Interviewer: The target is bL17, a protein of the bacterial large ribosomal subunit, and the binder is an antibody Fv.

Target: MNHGISLRKLGFYPSYRKSVLRNLATSLILNGRIETTEARAKEVRRIVDKLITKAKEDNLNTRRYAHSVLFDKEAVYKLFELAKEYKDRPGGYTRILKLAKYRRGDGTPLVLIELVKE

Starting Fv: VH: QVQLQQSGPRLVRPSQTLSLTCAISGDSVSKSFRLWSWIRQSPSRGLEWLGRTYRTFKWIDDYAVSVKSRITVNPDTSRNQFTLQLNSVTPEDTALYYCARDPQEKMGFQYAFGYWGQGTLVTVSS VL: QSALTQPASVSGSPGQSITISCTGTSSDVGISELVSWYQQHPDKAPKVLLYEVSKRPSGVSSRFSGSKSGNTASLTISGLQAEDQADYHCSSLVSIDSLVFGGGTKLTVL

Structure prediction before any mutation:
């Protein structure tokens, strides 16, 4: 049996990985697409889908949440513009596409994650 | 109907800069999620993607590694066009050059070439 | 040498189906989920037939279909017609800054 409390707490501690994921989410919002590992892309998808869902309601609480996650005020501005375009879409605002490239050294597959419409 | 009309010189001397223009009608270079690309074709290397420019909140460029040190792709929103500059050309840069845009108007990127200019054969020769 | 391998030529008779393959040549250059196919008649710009492996733009005949298995993408042309005689090129997005083409396949309609 694993230590359930320890595993839950590891998910809440600040880390280098959390900062990397926040930078990737910021870049995805600003640029519309990024190239990264599949594991990071799945985490970024979770973060960005949540941001877009919350941003559908534009109020002080949702803007504070977006600012707590995204590193760039222009990314927050862009997020709320994107949320208007997705108003009638209940979820699935990103897609992950496998590329034909692997990270040197360990062969980790690289993927493209991008914002989608229709 | 999106149409791409190319212009520029057909003869360039070695070490000079190759410059081509792609004028856009039926669309706007400044619209988001449009990939404005340059591709060339030669008998020895076939089709070769050179680079693209596109706008999100800002202008972003992606260039092929083989030409990255020499290439610039510039949008010109006032004239609704985009340009290719390739510095320090050699005879190996002789090719038929095309501008292109992705095939569909929607949010999200299509990494394909749906609209093509008519092509410009550029010869690099003394 | 093209990063993607296509047969140099294929041929078929009117009404037949033919398939053109496009195969990656190394672990660092291969077939992604972002594969496109182009038809090019002599002295003309290429025309997109398929993108994202199997998606067909508006105005492209349903006789053109695409698939992918492992490191190989395939274009199938059913009901071959004389006007299908052309060069066919595949492409694959390897990474954001690396889009590669195959060497092309000359299709002859007998």
């Amino acid at each position: 049996m694993n230590h359930g409390i320890s595993l839950r707490k590891l998910g809440f501690y600040p880390s280098y990985r959390k900062s990397v994921l926040r930078n990737l989410a910021t870049s995805l919002i600003l640029n519309g697409r990024i190239e990264t590992t599949e594991a990071r892309a799945k985490e970024v998808r979770r973060i960005v889908d949540k941001l877009i869902t919350k941003a559908k309601e534009d109020n002080l609480n949702t803007r504070r949440y977006a600012h707590s996650v995204l590193f760039d005020k222009e990314a927050v501005y862009k997020l709320f513009e994107l949320a208007k375009e997705y108003k009638d879409r209940p979820g699935g605002y990103t897609r992950i596409l496998k590329l034909a490239k692997y990270r040197r050294g360990d062969g980790t597959p690289l993927v493209l994650i991008e914002l989608v419409k229709e | 109907q999106v149409q791409l009309q190319q212009s520029g010189p057909r003869l360039v001397r070695p070490s000079q800069t190759l410059s081509l223009t792609c004028a856009i009608s039926g669309d706007s270079v400044s619209k988001s999620f449009r990939l404005w690309s340059w591709i060339r074709q030669s008998p020895s290397r076939g089709l070769e993607w050179l680079g693209r420019t596109y706008r999100t909140f800002k202008w972003i460029d992606d260039y092929a590694v083989s030409v990255k040190s020499r290439i610039t792709v510039n949008p010109d929103t006032s004239r609704n066009q985009f340009t290719l500059q390739l510095n320090s050309v050699t005879p190996e840069d002789t090719a038929l050059y095309y501008c292109a845009r992705d095939p569909q108007e929607k949010m999200g990127f299509q990494y394909a070439f749906g609209y093509w200019g008519q092509g410009t054969l550029v010869t690099v020769s003394s | 040498q093209s990063a993607l391998t296509q047969p140099a030529s294929v041929s078929g008779s009117p009404g037949q189906s033919i398939t053109i393959s496009c195969t990656g040549t190394s672990s660092d250059v291969g077939i992604s989920e972002l594969v496109s196919w182009y038809q090019q008649h002599p002295d003309k710009a290429p025309k997109v037939l398929l993108y994202e492996v199997s998606k067909r733009p508006s105005g492209v005949s349903s006789r053109f279909s695409g698939s992918k298995s492992g490191n190989t993408a395939s274009l199938t042309i059913s009901g071959l017609q004389a006007e299908d005689q052309a060069d066919y090129h595949c492409s694959s997005l390897v990474s954001i800054d690396s889009l590669v083409f195959g060497g092309g396949t000359k299709l002859t309609v007998l």

Where does the antibody sit?

Designer: Across the target strands carrying Arg33, Arg95 and Leu112, reaching neighboring loops and helices. The structures are predictions, and every verdict on binding is computed from them, not measured. Numbering runs sequentially along each chain.

Interviewer: The first step is VL D28E/E33D, in CDR-L1. What happens?

Designer: It gives a predicted gain and becomes the current lead. VL Asp28 only grazes target Ala100 and Tyr102, and Glu28 has no steady contact. VL Asp33, like the glutamate before it, rests against target Leu97 and Lys98 and hydrogen-bonds to the Lys98 backbone. These contacts don't explain the gain.

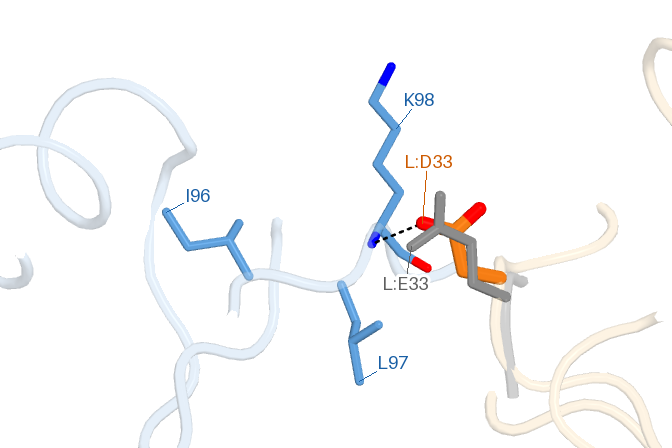
VL E33D beside target Ile96, Leu97 and Lys98, with the old side chain gray, the new one orange and target residues blue. In every panel, a dashed line is a polar contact in that particular model; a bond that most other predictions lack is treated as absent in the text.

Interviewer: What about VL V94M, in CDR-L3?

Designer: Predicted binding is about the same, so valine stays. Either residue lies against target Ala100 and pairs with its backbone, a bond that needs no particular side chain.

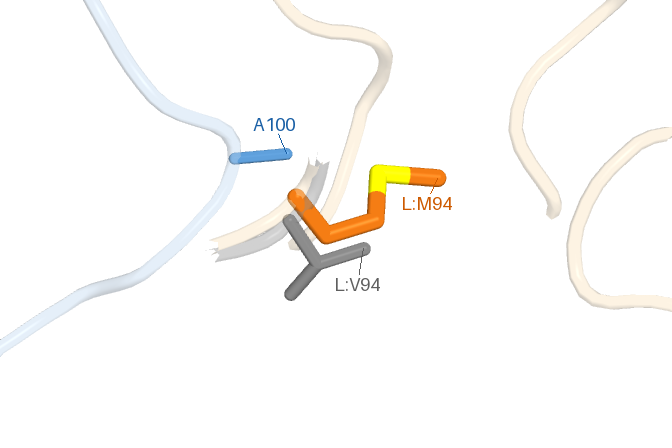
VL V94M beside target Ala100.

Interviewer: And VH F57Y, in CDR-H2?

Designer: The calculation has no real preference, and phenylalanine remains. The ring trades target Tyr77 and Lys78 for Leu30 and Glu74, apparently an even exchange on this helical surface.

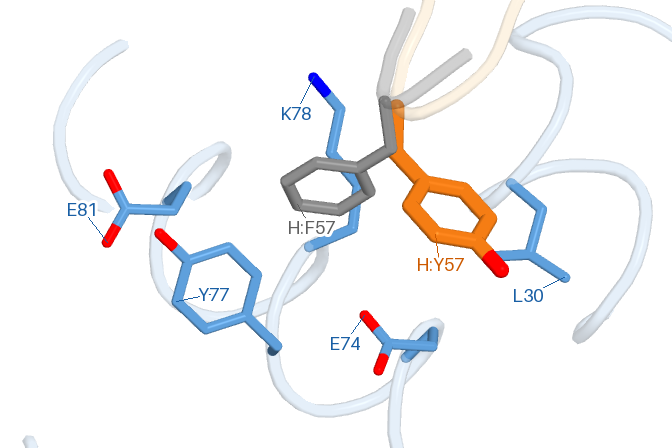
VH F57Y with target Leu30, Glu74, Tyr77 and Lys78.

Interviewer: What does VH G108M do in CDR-H3?

Designer: It leaves predicted binding level and isn't kept. Glycine skims the target, whereas methionine settles against target Arg95 and Val116. Other contacts shift, with VH Phe109 losing target Gly32, which may offset the added packing.

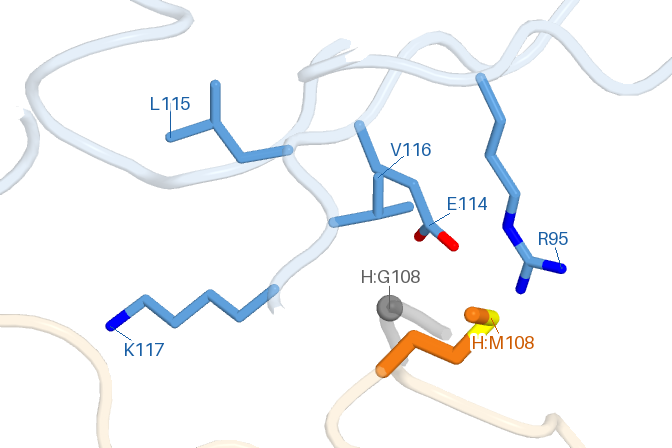
VH G108M with target Arg95 and Glu114 through Lys117.

Interviewer: How does VH I60F fare in CDR-H2?

Designer: It is a computed tie, so isoleucine stays. Both side chains lean on target Asn31, and the larger ring finds no new partner.

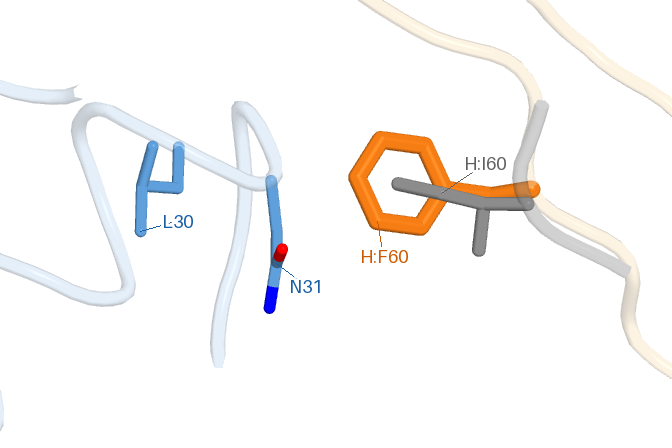
VH I60F beside target Leu30 and Asn31.

Interviewer: Next is VL S32T/E52S, in CDR-L1 and CDR-L2.

Designer: That pair is predicted to bind worse and is dropped. VL Ser52 cannot replace the glutamate's salt bridge to target Arg95. VL Thr32 keeps target Leu99 but loses Ala100, and neighboring VL Asp33 loses its hydrogen bonds to target Lys98. Either mutation could be responsible.

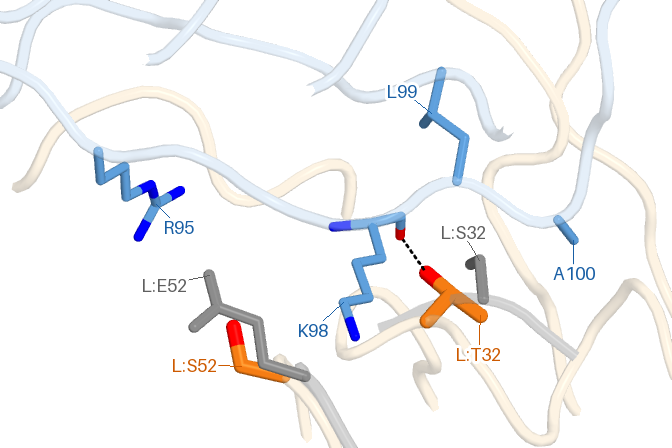
VL S32T/E52S with target Arg95, Lys98, Leu99 and Ala100.

Interviewer: What about VH F109L with VL L93I, in the two CDR3 loops?

Designer: It is a predicted loss, so the current lead stands. VH Phe109 covers target Gly32, Arg33 and Glu114, while leucine covers only Arg33. VL residue 93 makes only glancing contact in either form. Losing the broad ring is a plausible cause, though the step doesn't isolate it.

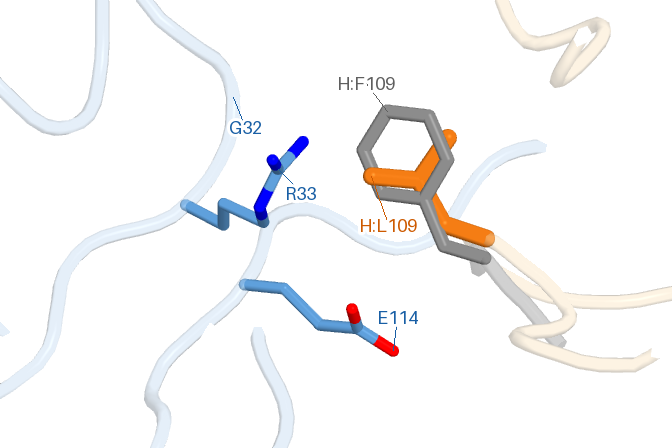
VH F109L with target Gly32, Arg33 and Glu114.

Interviewer: And VH Y54W, in CDR-H2, with VL S32W?

Designer: The calculation strongly disfavors them, and neither is kept. In the current lead, VH Tyr54 meets target Arg33, and VL Ser32 nestles against target Leu99 and Ala100. The mutant can't be placed reliably, so crowding by either tryptophan is only a guess.

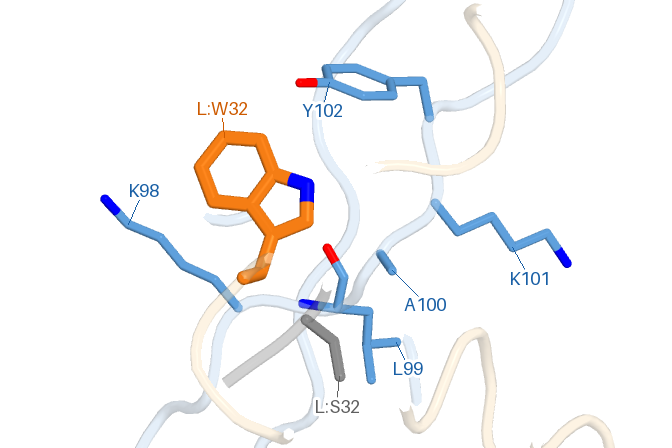
VL S32W with target Lys98 through Tyr102.

Interviewer: What follows from VH Q104P, in CDR-H3?

Designer: Predicted binding hardly moves, and glutamine stays. Neither residue holds a steady contact with the target, which fits that result.

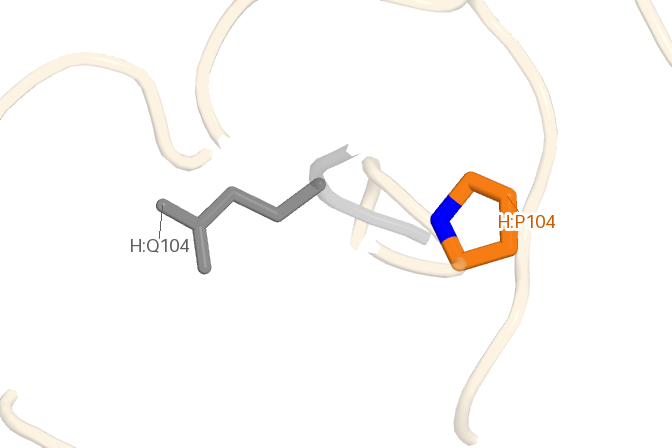
VH Q104P, with the old binder laid onto the new pose and no target residue near enough to draw.

Interviewer: How about VL D33G/E52Y?

Designer: That brings a large predicted loss and is discarded. VL Gly33 gives up the aspartate's packing and its hydrogen bonds to target Lys98, perhaps because glycine loosens the loop. VL Tyr52 touches and hydrogen-bonds to target Arg95, but cannot pair with its charge. The two effects can't be separated here.

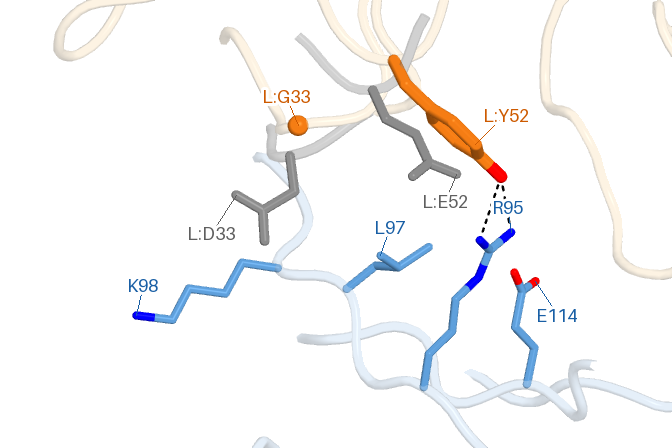
VL D33G/E52Y with target Arg95, Leu97, Lys98 and Glu114.

Interviewer: And VH F109K with VL S32L?

Designer: This design is predicted to bind far worse, so the current lead holds. Lysine replaces the ring lying over target Arg33, and leucine enlarges the serine beside target Leu99. Charge repulsion or crowding could contribute, but the modelled complex is too uncertain to show new contacts.

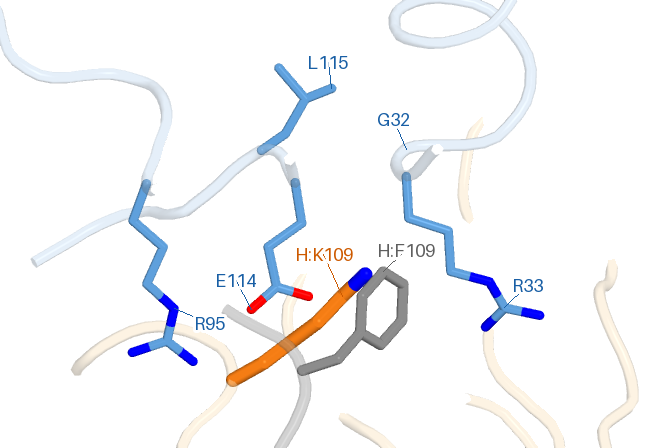
VH F109K with target Gly32, Arg33, Arg95 and Glu114.

Interviewer: What of VH S32G, in CDR-H1, with VL I96N, in CDR-L3?

Designer: The pair is disfavored by the calculation and set aside. VH Ser32 has only a faint contact with target Lys117 to lose. VL Ile96 fits against target Arg33, Ile34, Glu35 and Leu112. Asparagine keeps the backbone bond to Glu35 and hydrogen-bonds to Arg33, but loses that packing, which may matter more.

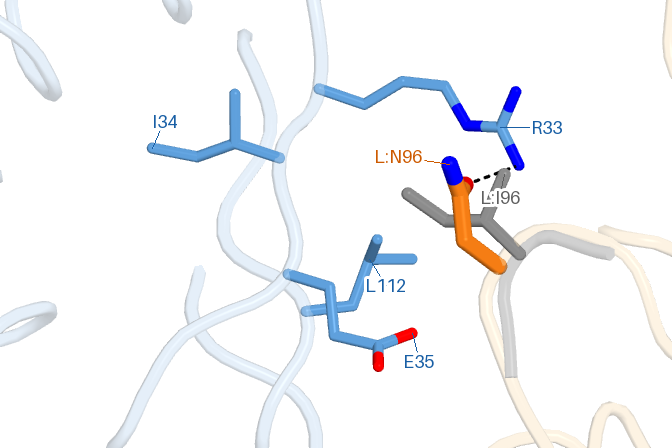
VL I96N with target Arg33, Ile34, Glu35 and Leu112.

Interviewer: Next comes VH G108R/F109W.

Designer: It is predicted to bind better and becomes the current lead. VH Trp109 covers target Gly32, Arg33 and Glu114, as phenylalanine does, with a broader ring. VH Arg108 puts a positive charge near target Arg95, normally a drawback. Elsewhere, VH Tyr111 gains packing against target Glu114, the VH Met107 backbone bonds to target Glu118, and VL Lys55 no longer sits near the like charge of target Arg95. Neither mutation can take the credit alone.

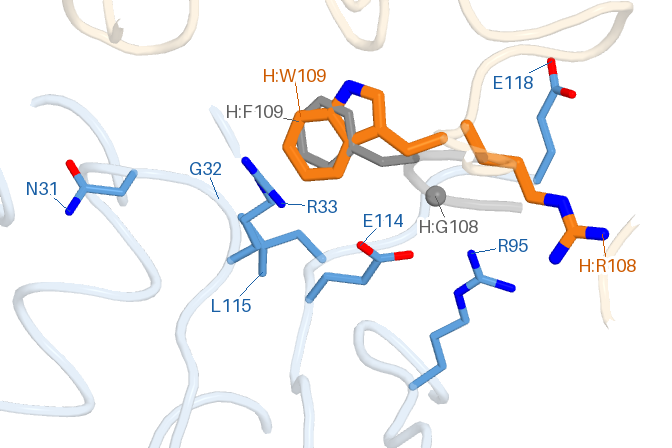
VH G108R/F109W with target Gly32, Arg33, Arg95, Glu114 and Glu118.

Interviewer: What about VH Y111W, in the same loop?

Designer: The calculation favors it, and it is carried forward. Tryptophan keeps the tyrosine's contact with target Leu112 and its hydrogen bond to Glu114, while its packing shifts from Glu114 to Arg33. An indole plausibly suits this spot, offering a wide face to arginine and a hydrogen-bond donor to glutamate.

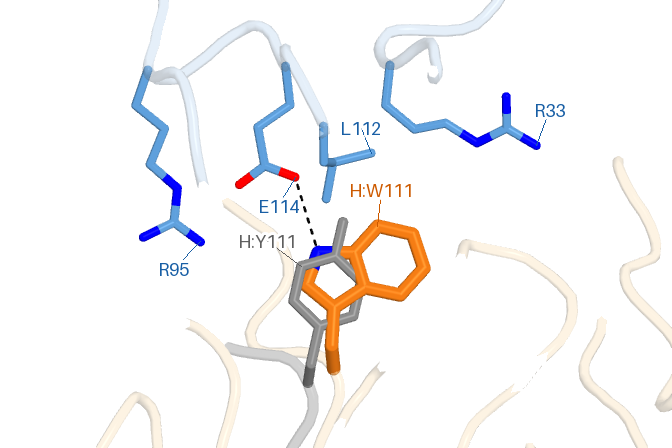
VH Y111W with target Arg33, Arg95, Leu112 and Glu114.

Interviewer: And VH M107G, also in CDR-H3?

Designer: A predicted gain makes this the current lead. Glycine gives up the methionine's packing against target Lys117 but keeps the backbone pairing with it, and VL Val29 now meets target Tyr102. The loop may settle more easily, though the contacts give no clear explanation.

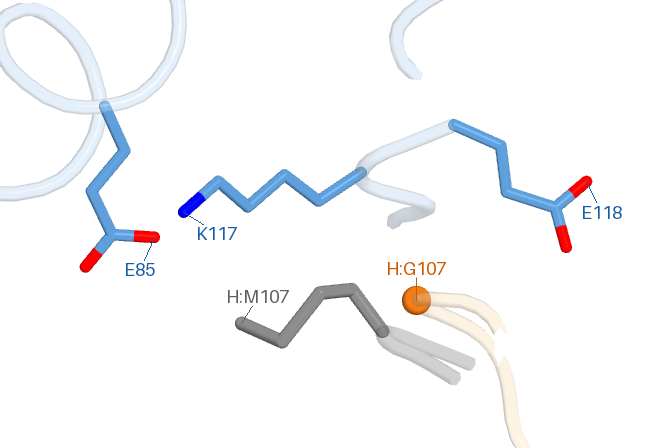
VH M107G with target Glu85, Lys117 and Glu118.

Interviewer: Which design comes out best overall?

Designer: The one carrying VL D28E/E33D and VH M107G/G108R/F109W/Y111W. It is predicted to bind far better than the starting Fv, with a confidently modelled interface in which VH Arg108 also forms a salt bridge to target Glu118.

Its sequence is: VH: QVQLQQSGPRLVRPSQTLSLTCAISGDSVSKSFRLWSWIRQSPSRGLEWLGRTYRTFKWIDDYAVSVKSRITVNPDTSRNQFTLQLNSVTPEDTALYYCARDPQEKGRWQWAFGYWGQGTLVTVSS VL: QSALTQPASVSGSPGQSITISCTGTSSEVGISDLVSWYQQHPDKAPKVLLYEVSKRPSGVSSRFSGSKSGNTASLTISGLQAEDQADYHCSSLVSIDSLVFGGGTKLTVL

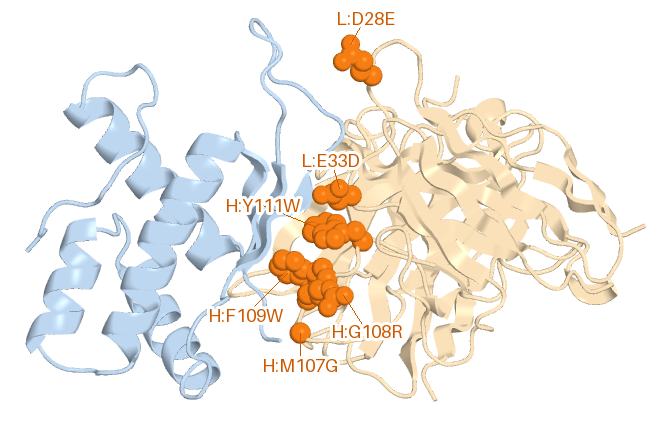
The whole final complex, with the target pale blue, the binder pale orange and side chains that differ from the start as orange spheres.

Interviewer: So what does this target want from a binder?

Designer: The predictions favor large aromatics at VH 109 and 111, over target Arg33, Leu112 and Glu114, with glycine at VH 107 pairing with the target Lys117 backbone. The favored designs retain acidic partners for the target's arginines: VH Asp62 for Arg33 and VL Glu52 for Arg95. They also keep hydrophobic VL Ile96 against the strands and VL Asp33 bonded to the target Lys98 backbone. The larger side chains tried at VH 57, VH 60 and VL 94 bring no predicted benefit.

The predictions argue against leucine or lysine at VH 109, enlarging VL Ser32 or VH Tyr54, removing the charge at VL 52, glycine at VL 33, and asparagine at VL 96. Each of those warnings comes from paired mutations, so the blame on any single position remains an inference.